# Reading the Y24 patch of CutA: side-chain swaps in a computed minibinder interface

A tyrosine on a helix gives this target site its character: a broad aromatic ring with one polar hydroxyl, set between greasy neighbours on one side and basic ones on the other. The target is the divalent-cation tolerance protein CutA from Burkholderiales.

Target sequence: MDDDVLLVMTNVPNLTVAKTVSRYLVGQGMAACVNIQPGVKSYYRWEGVIRQANETTLLVKTTRERYADVEAAIKALSPYDLPEIVALPVEQGLPAYLEWVRAETRAVTVIQTKK

## The site and the starting binder

The tyrosine is Y24 of the target. Near it lie L77, A76 and T20, which offer mostly nonpolar surface, while K19 and R23 carry positive charge. A loop with P13 and N14 borders one side, and S78, P79 and the acidic D81 follow L77.

The binder is a 94-residue minibinder.

Starting binder sequence: RREQERLERELAAASARYEALRRRFKRSGGRFASDEDKAEARRLLAEAKRIHEAFGGPDVDDVFADANLDNDRDLMYAVHALAVLAILQMLQNQ

Computed backbone of the complex, before any changes:
């Protein structure tokens, strides 16, 4: 379903990048919430050699409807040539929380009444 | 409307300067090739911030509060981020 909740994971090199991405995603209503987890050690194979990096992980709470927007924003704002971006469907969760994620990421026309 | 078109031309020019700077930065191994390139990065940062605000973009000072803008990589990322944010704001306004 297009409003299925997704957990999108990505890594960035530091807190400044993490805050830039997170503020943009939440501010645009593309994510309901982004958790920033610093102090991540990444191990990977590159050109036949095991390497490591210090990274910061972003946990992005969004919906299937908004995934393409989230992916595009991370690609644009990340300094990496190939940013790690993967999405996991949320199989179960507190119903009120999942509905909050759907509501915060749904595209709407804002109608404001001035006082 | 003419204000919008002027800002779009200014952003296109700043983006071209940014891309040239980015290529030199990469060729130098993630460092500014010269003091002049670092000065250009600072000019581009200020210009991208101004253009972003002129398009109606939100204030982002809190995001960069902890950045060390004397560090080459931090400064280069700040330029990148503001250039991208300005472009994204321009596209939203269209």
């Amino acid at each position: 379903m297009d409003d299925d909740v997704l957990l999108v994971m990505t890594n960035v090199p530091n807190l400044t990048v993490a805050k830039t991405v997170s503020r943009y995603l939440v501010g645009q209503g593309m994510a309901a919430c982004v958790n920033i987890q610093p102090g991540v050690k990444s191990y990977y194979r590159w050109e036949g050699v095991i390497r490591q990096a210090n990274e910061t992980t972003l946990l992005v709470k969004t919906t299937r409807e908004r995934y393409a927007d989230v992916e595009a924003a991370i690609k644009a704002l990340s300094p990496y040539d190939l940013p790690e971006i993967v999405a996991l469907p949320v199989e179960q969760g507190l119903p009120a929380y999942l509905e909050w994620v759907r509501a915060e990421t749904r595209a709407v026309t804002v109608i404001q009444t001035k006082k | 409307r003419r204000e919008q078109e002027r800002l779009e031309r200014e952003l296109a020019a700043a983006s071209a300067r940014y891309e040239a700077l980015r290529r030199r930065f990469k060729r130098s191994g993630g460092r500014f090739a010269s003091d002049e390139d670092k000065a250009e990065a600072r000019r581009l940062l200020a210009e991208a911030k101004r253009i972003h605000e002129a398009f109606g973009g939100p204030d982002v000072d809190d995001v960069f509060a902890d950045a060390n803008l004397d560090n080459d990589r931090d400064l280069m990322y700040a330029v990148h981020a503001l250039a991208v944010l300005a472009i994204l704001q321009m596209l939203q306004n269209q």

Its helix 4 lays L85 and L88 against Y24, with V84 on A76 and L77. Helix 3 brings D62, V63 and F64 to K19, T20, R23 and T16, and in helix 1 R22 forms a salt bridge with D81. Structures and outcomes alike are computed: each effect below comes from a predicted complex judged at its interface, not from an experiment. Each step is compared with the parent sequence, the best design so far.

## Helices 3 and 4 around Y24

Step 1 makes two swaps, D62A in helix 3 and L85I in helix 4. The pair is predicted to bind far worse, and the parent sequence stays. In the parent, D62 forms a salt bridge with R23 and its backbone hydrogen-bonds to K19, while L85 packs on Y24 and L77. The variant cannot be placed confidently on the target, so there are no new contacts to compare. Alanine has no charge to offer R23, which may contribute, but the two swaps cannot be separated.

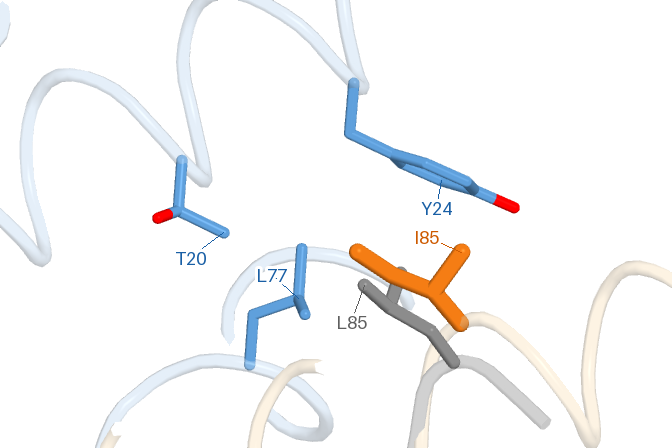
Close-up of L85I near target residues T20, Y24 and L77, with the old side chain in gray, the new one in orange and the target in blue. Only one of the repeated predictions is pictured each time, with dashes for its possible hydrogen bonds; the discussion ignores those that don't recur across predictions.

Step 2 pairs F64V in helix 3 with L88A in helix 4. Together they are predicted to be tolerated, with no real change, and neither is carried forward. F64 packs on T16; the smaller V64 only grazes it. A88 still reaches Y24. Elsewhere, Y77 trades T16 for P13 and N14 and gives up its side-chain hydrogen bond to the backbone of L77, a bond that H80 picks up, while V63 loses K19. Gains and losses may simply offset each other.

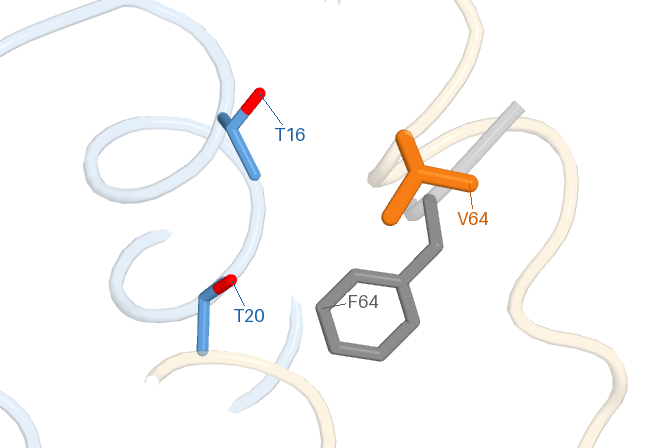
Close-up of F64V near target residues T16 and T20.

Step 3 is a single swap, L85M. The modelled interface deteriorates, so L85 remains. The leucine touches both Y24 and L77, whereas the methionine keeps only Y24, and V63 also loses its packing on K19. Both side chains are nonpolar, so the likelier problem is shape: a long, unbranched chain seems to fill this spot less well.

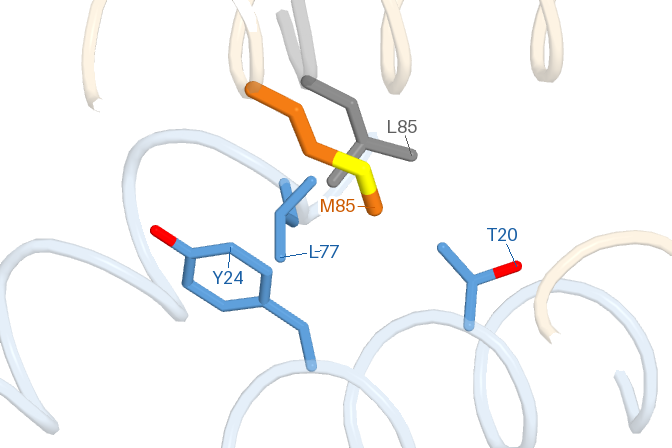
Close-up of L85M near target residues T20, Y24 and L77.

## The edge near D81 and R23

Step 4 combines K26P in helix 1 with V60A in helix 3. The pair is predicted to be damaging, and the parent sequence is unchanged. K26 sits close to D81 with only slight contact, and V60 is similarly marginal beside R23; both replacements lose even that. The backbone hydrogen bond from D59 to R23 goes too. Removing a positive charge near the acidic D81 is a plausible part of the cost, though V60A may share it.

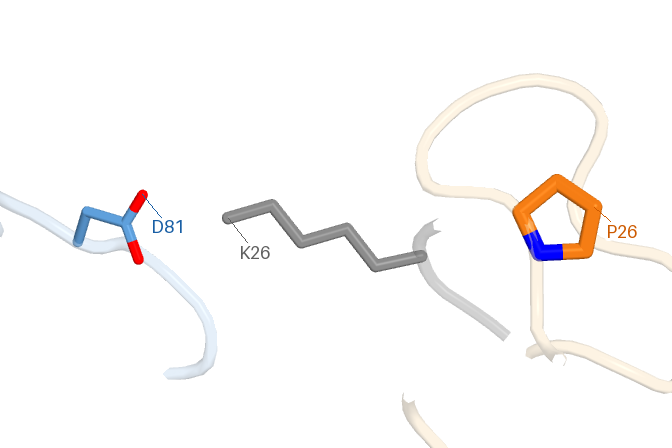
Close-up of K26P near target residue D81.

Step 5 joins P58W, in the loop before helix 3, to Y77D in helix 4. This variant is predicted to bind better, and both swaps enter the parent sequence. P58 hardly meets R23, while W58 packs on it, perhaps because a large aromatic face suits a long arginine side chain. At position 77, the tyrosine's packing on T16 and V17 and its hydrogen bond to the backbone of L77 disappear; D77 keeps P79 and gains a hydrogen bond to N14. A67 now packs on T16, and H80 adds P79 and a side-chain hydrogen bond to the backbone of S78. Against this, R23 loses its backbone hydrogen bond from D59 and its salt bridge with D62. The contacts do not show how much each swap contributes.

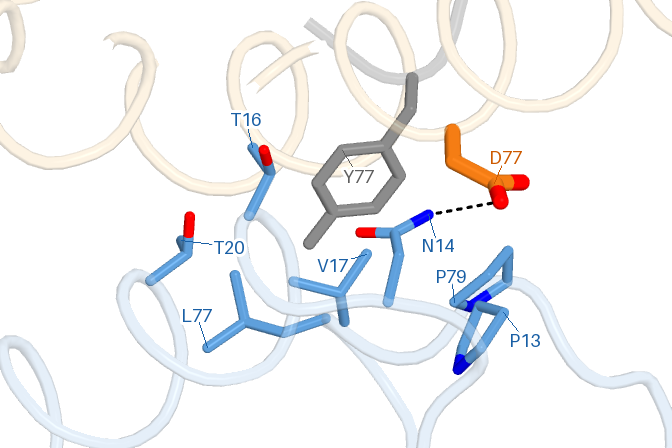
Close-up of Y77D near target residues P13, N14, T16, V17, T20, L77 and P79.

## Helix 3 over K19 and T20

Step 6 places two larger side chains, V63Y in helix 3 and A67Q in the loop after it. The modelled interface deteriorates sharply, and neither swap is kept. On paper the contacts grow: Y63 holds K19 and T20, adds R23 and makes a backbone hydrogen bond to T16, while Q67 leaves T16 for N14 and hydrogen-bonds through its side chain to the backbone of L15. Yet D77 loses its bond to N14 and L85 loses L77. The added bulk may disturb these neighbours, but the contacts do not account for so large a drop.

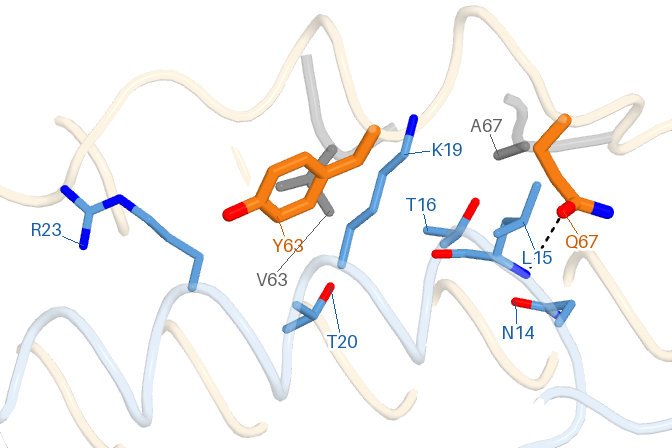
Close-up of V63Y and A67Q near target residues N14, L15, T16, K19, T20 and R23.

Step 7 takes the same helix 3 position the other way, with V63A, and returns position 77 to its starting residue with D77Y. The pair is predicted to be advantageous, and both swaps join the parent sequence. A63 keeps K19 but gives up T20. Y77 exchanges the aspartate's hydrogen bond to N14 for packing on P13 as well as P79, a reasonable match between an aromatic ring and prolines. D74, one helical turn or so earlier, now bonds to N14 instead. Which swap matters more is unresolved.

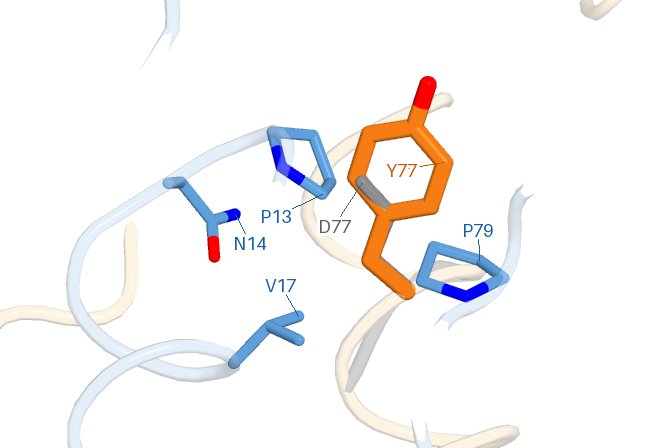
Close-up of D77Y near target residues P13, N14, V17 and P79.

## The N14 corner

Step 8 tests D74Y alone, at the start of helix 4's contact with the target. It is predicted to bind worse, so D74 stays. The aspartate's hydrogen bond to N14 is gone, and the tyrosine makes only light contact with P13 and N14. A compact, charged side chain seems better suited to the polar N14 than a bulky ring here.

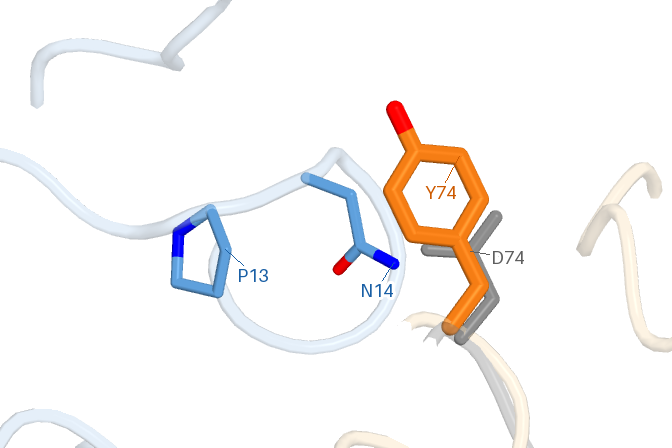
Close-up of D74Y near target residues P13 and N14.

## Across helices 3 and 4

Step 9 brings D62Y and L88I together. The combination is predicted to be severely damaging, and the parent sequence does not change. Y62 retains the backbone hydrogen bond to K19 and even packs on that lysine; I88 keeps Y24 but loses L77. The loss of a negative charge beside K19 and R23 may hurt, though the isoleucine could be equally responsible.

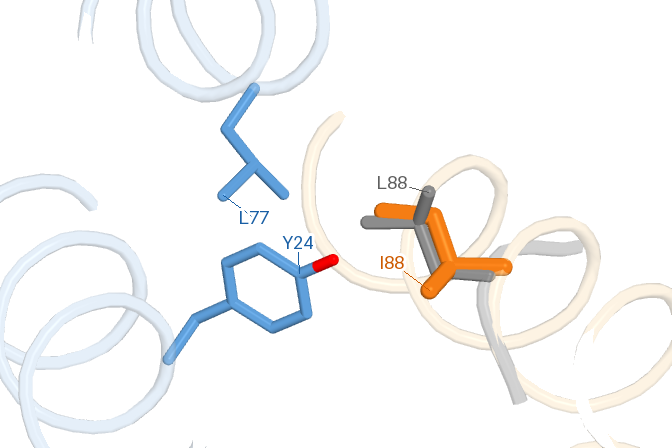
Close-up of L88I near target residues Y24 and L77.

Step 10 swaps A63P in helix 3 and L85W in helix 4. Again the prediction is far worse binding, and both are dropped. A63 had packed on K19, and L85 on T20, Y24 and L77, but the variant has no reliably modelled position on the target. Proline is a poor fit for most helix interiors, which may be one cause; the much larger tryptophan may be another.

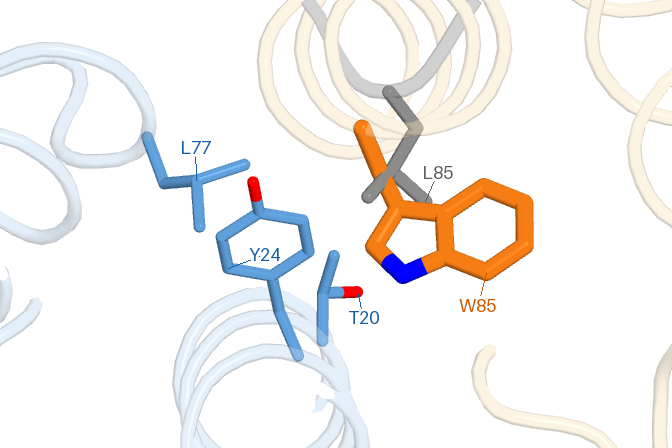
Close-up of L85W near target residues T20, Y24 and L77.

Step 11 introduces A63E with V84M. The outcome is essentially level with the parent sequence, which therefore keeps A63 and V84. E63 packs on K19 and R23 and forms a salt bridge with R23, as opposite charges would suggest, and M84 holds the same two residues as the valine, A76 and L77. W58 also reaches Y24. Despite these additions, no net gain is predicted, and the contacts do not say why.

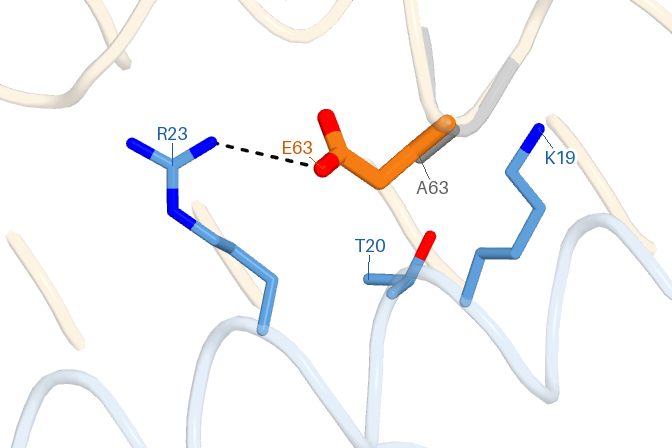
Close-up of A63E near target residues K19, T20 and R23.

## Position 81 and the neighbouring L77 backbone

Step 12 is one swap in helix 4, A81L. It is predicted to bind better and becomes part of the parent sequence. The alanine touches only T20; the leucine packs on T16, V17, T20 and L77. W58 gains T20, and the side chain of H80 gains a hydrogen bond to the backbone of L77. Because the swap stands alone, the improvement belongs to it, and the extra nonpolar surface is the likely reason.

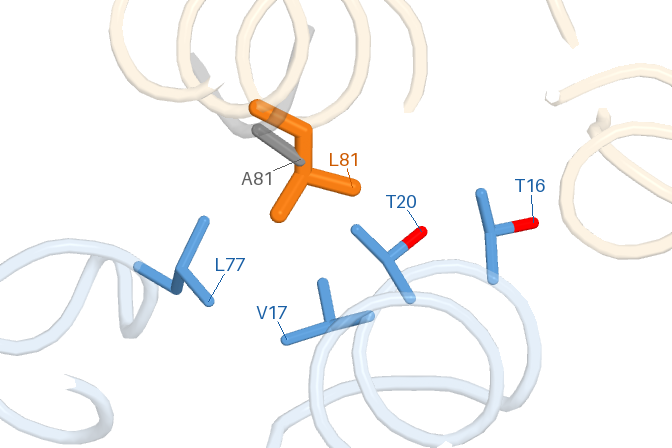
Close-up of A81L near target residues T16, V17, T20 and L77.

Step 13 changes that leucine's shape with L81I. The modelled interface deteriorates, and L81 is retained. The isoleucine holds T20 and L77 but loses T16 and V17, and H80 no longer bonds to the backbone of A76. Since the two side chains are about equally greasy, the position appears to respond to shape as well as to nonpolar character.

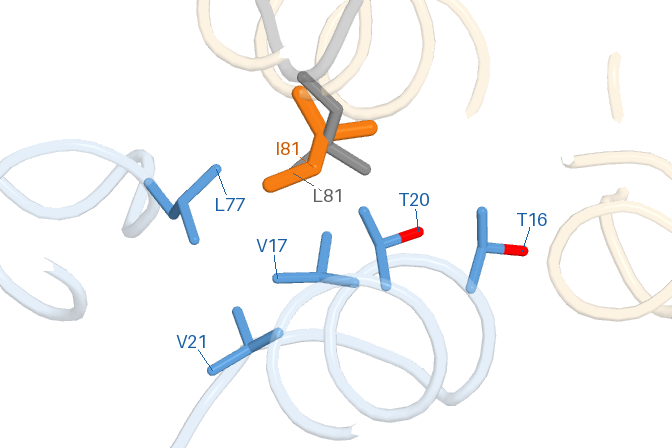
Close-up of L81I near target residues T16, V17, T20 and L77.

Step 14 puts an indole in place of an imidazole, H80W. Alone, this swap is predicted to be heavily damaging, and H80 remains. The histidine side chain hydrogen-bonds to the backbones of A76, L77 and S78 and packs on P79. The tryptophan packs on L77 and S78 but makes none of those bonds. D74 also loses N14, Y77 loses P13 and L81 loses T16, while D62 gains a salt bridge with K19 and Y77 gains V17. The lost polar contacts are the plainest explanation.

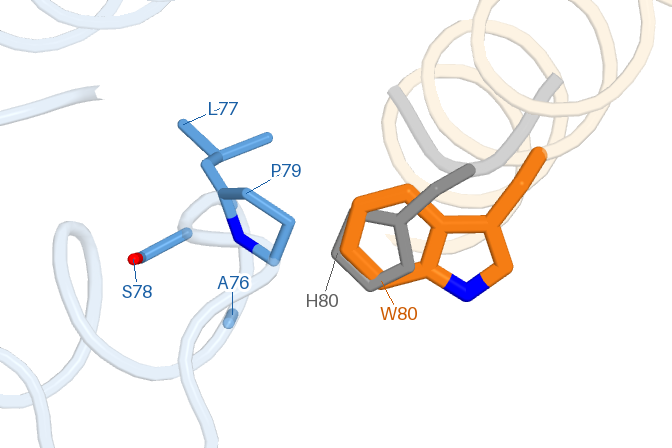
Close-up of H80W near target residues A76, L77, S78 and P79.

## From N14 to Y24, and back to helix 3

Step 15 sets D74M beside L88E. The prediction is much worse binding, and the parent sequence stands. D74 had bonded to N14 and L88 had packed on Y24 and L77; the variant's placement is too uncertain to supply new contacts. A charged glutamate is an unlikely partner for the nonpolar L77, but the methionine may contribute as well.

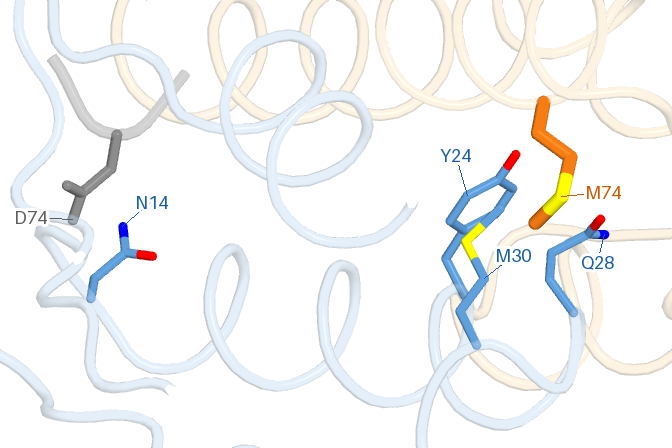
Close-up of D74M, laid onto the earlier design's pose, near target residues N14, Y24, Q28 and M30.

Step 16 pairs A63G with A67E. The modelled interface deteriorates greatly, and neither swap is adopted. G63 makes a backbone hydrogen bond to T16 but loses K19, and E67 has no lasting contact where A67 had packed on T16. W58 loses T20, and D62 loses its backbone hydrogen bond to K19. A larger, charged side chain may not suit the place beside T16, though the glycine's share is unknown.

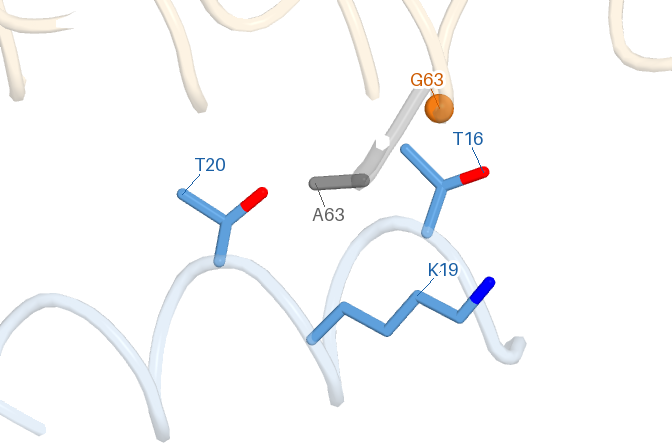
Close-up of A63G near target residues T16, K19 and T20.

## What the site asks of a binder

The best design is the parent sequence left by A81L. It differs from the start by P58W, V63A and A81L, and is predicted to bind far better.

Final binder sequence: RREQERLERELAAASARYEALRRRFKRSGGRFASDEDKAEARRLLAEAKRIHEAFGGWDVDDAFADANLDNDRDLMYAVHLLAVLAILQMLQNQ

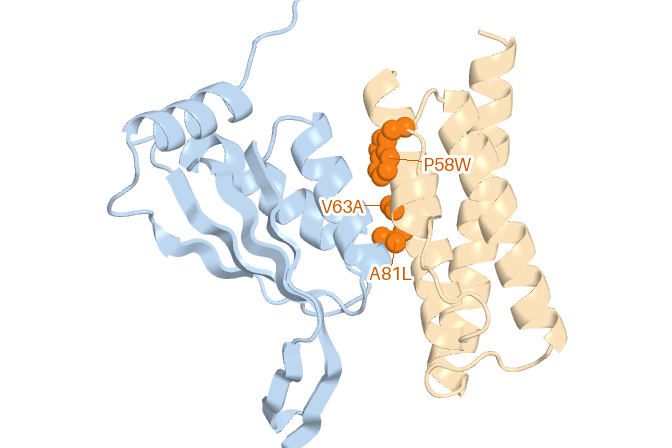
The whole final complex, with the target in pale blue, the binder in pale orange and the side chains that differ from the start as orange spheres.

The predictions favor a nonpolar, well-shaped helix 4 against T16, V17, T20, Y24 and L77. Leucine at 81 has the clearest support, outdoing both alanine and isoleucine in single swaps. Leucine at 85 is preferred to methionine, and its isoleucine and tryptophan variants appear only in damaging pairs. Position 88 is less certain: alanine is tolerated alongside F64V, while isoleucine and glutamate occur in poor combinations.

Polar side chains matter at particular points. Histidine at 80 serves the exposed backbone of A76, L77 and S78, and aspartate at 74 serves N14; replacing either with a bulky aromatic is predicted to be costly. Keeping an acid at 62 near K19 and R23, and a base at 26 near D81, looks prudent, but both lessons rest on paired swaps. R22 with D81, D66 with K19 and Q92 with Q28 also contribute modelled contacts, though none was varied.

Around helix 3, small side chains seem safest. Alanine at 63 arrives in a favorable pair, glutamate is tolerated in another, and tyrosine, proline and glycine all appear in damaging ones. Alanine at 67 is likewise favored over glutamine or glutamate, with the same doubt. Tryptophan at 58 offers a broad surface to T20, R23 and Y24, but its benefit was never isolated from Y77D. Position 77 stays open too, since aspartate and tyrosine each arrived in an improved pair; the final design uses tyrosine against P13 and P79.

Above all, the predictions caution against judging a swap by its number of contacts: V63Y with A67Q gains several and still fares far worse.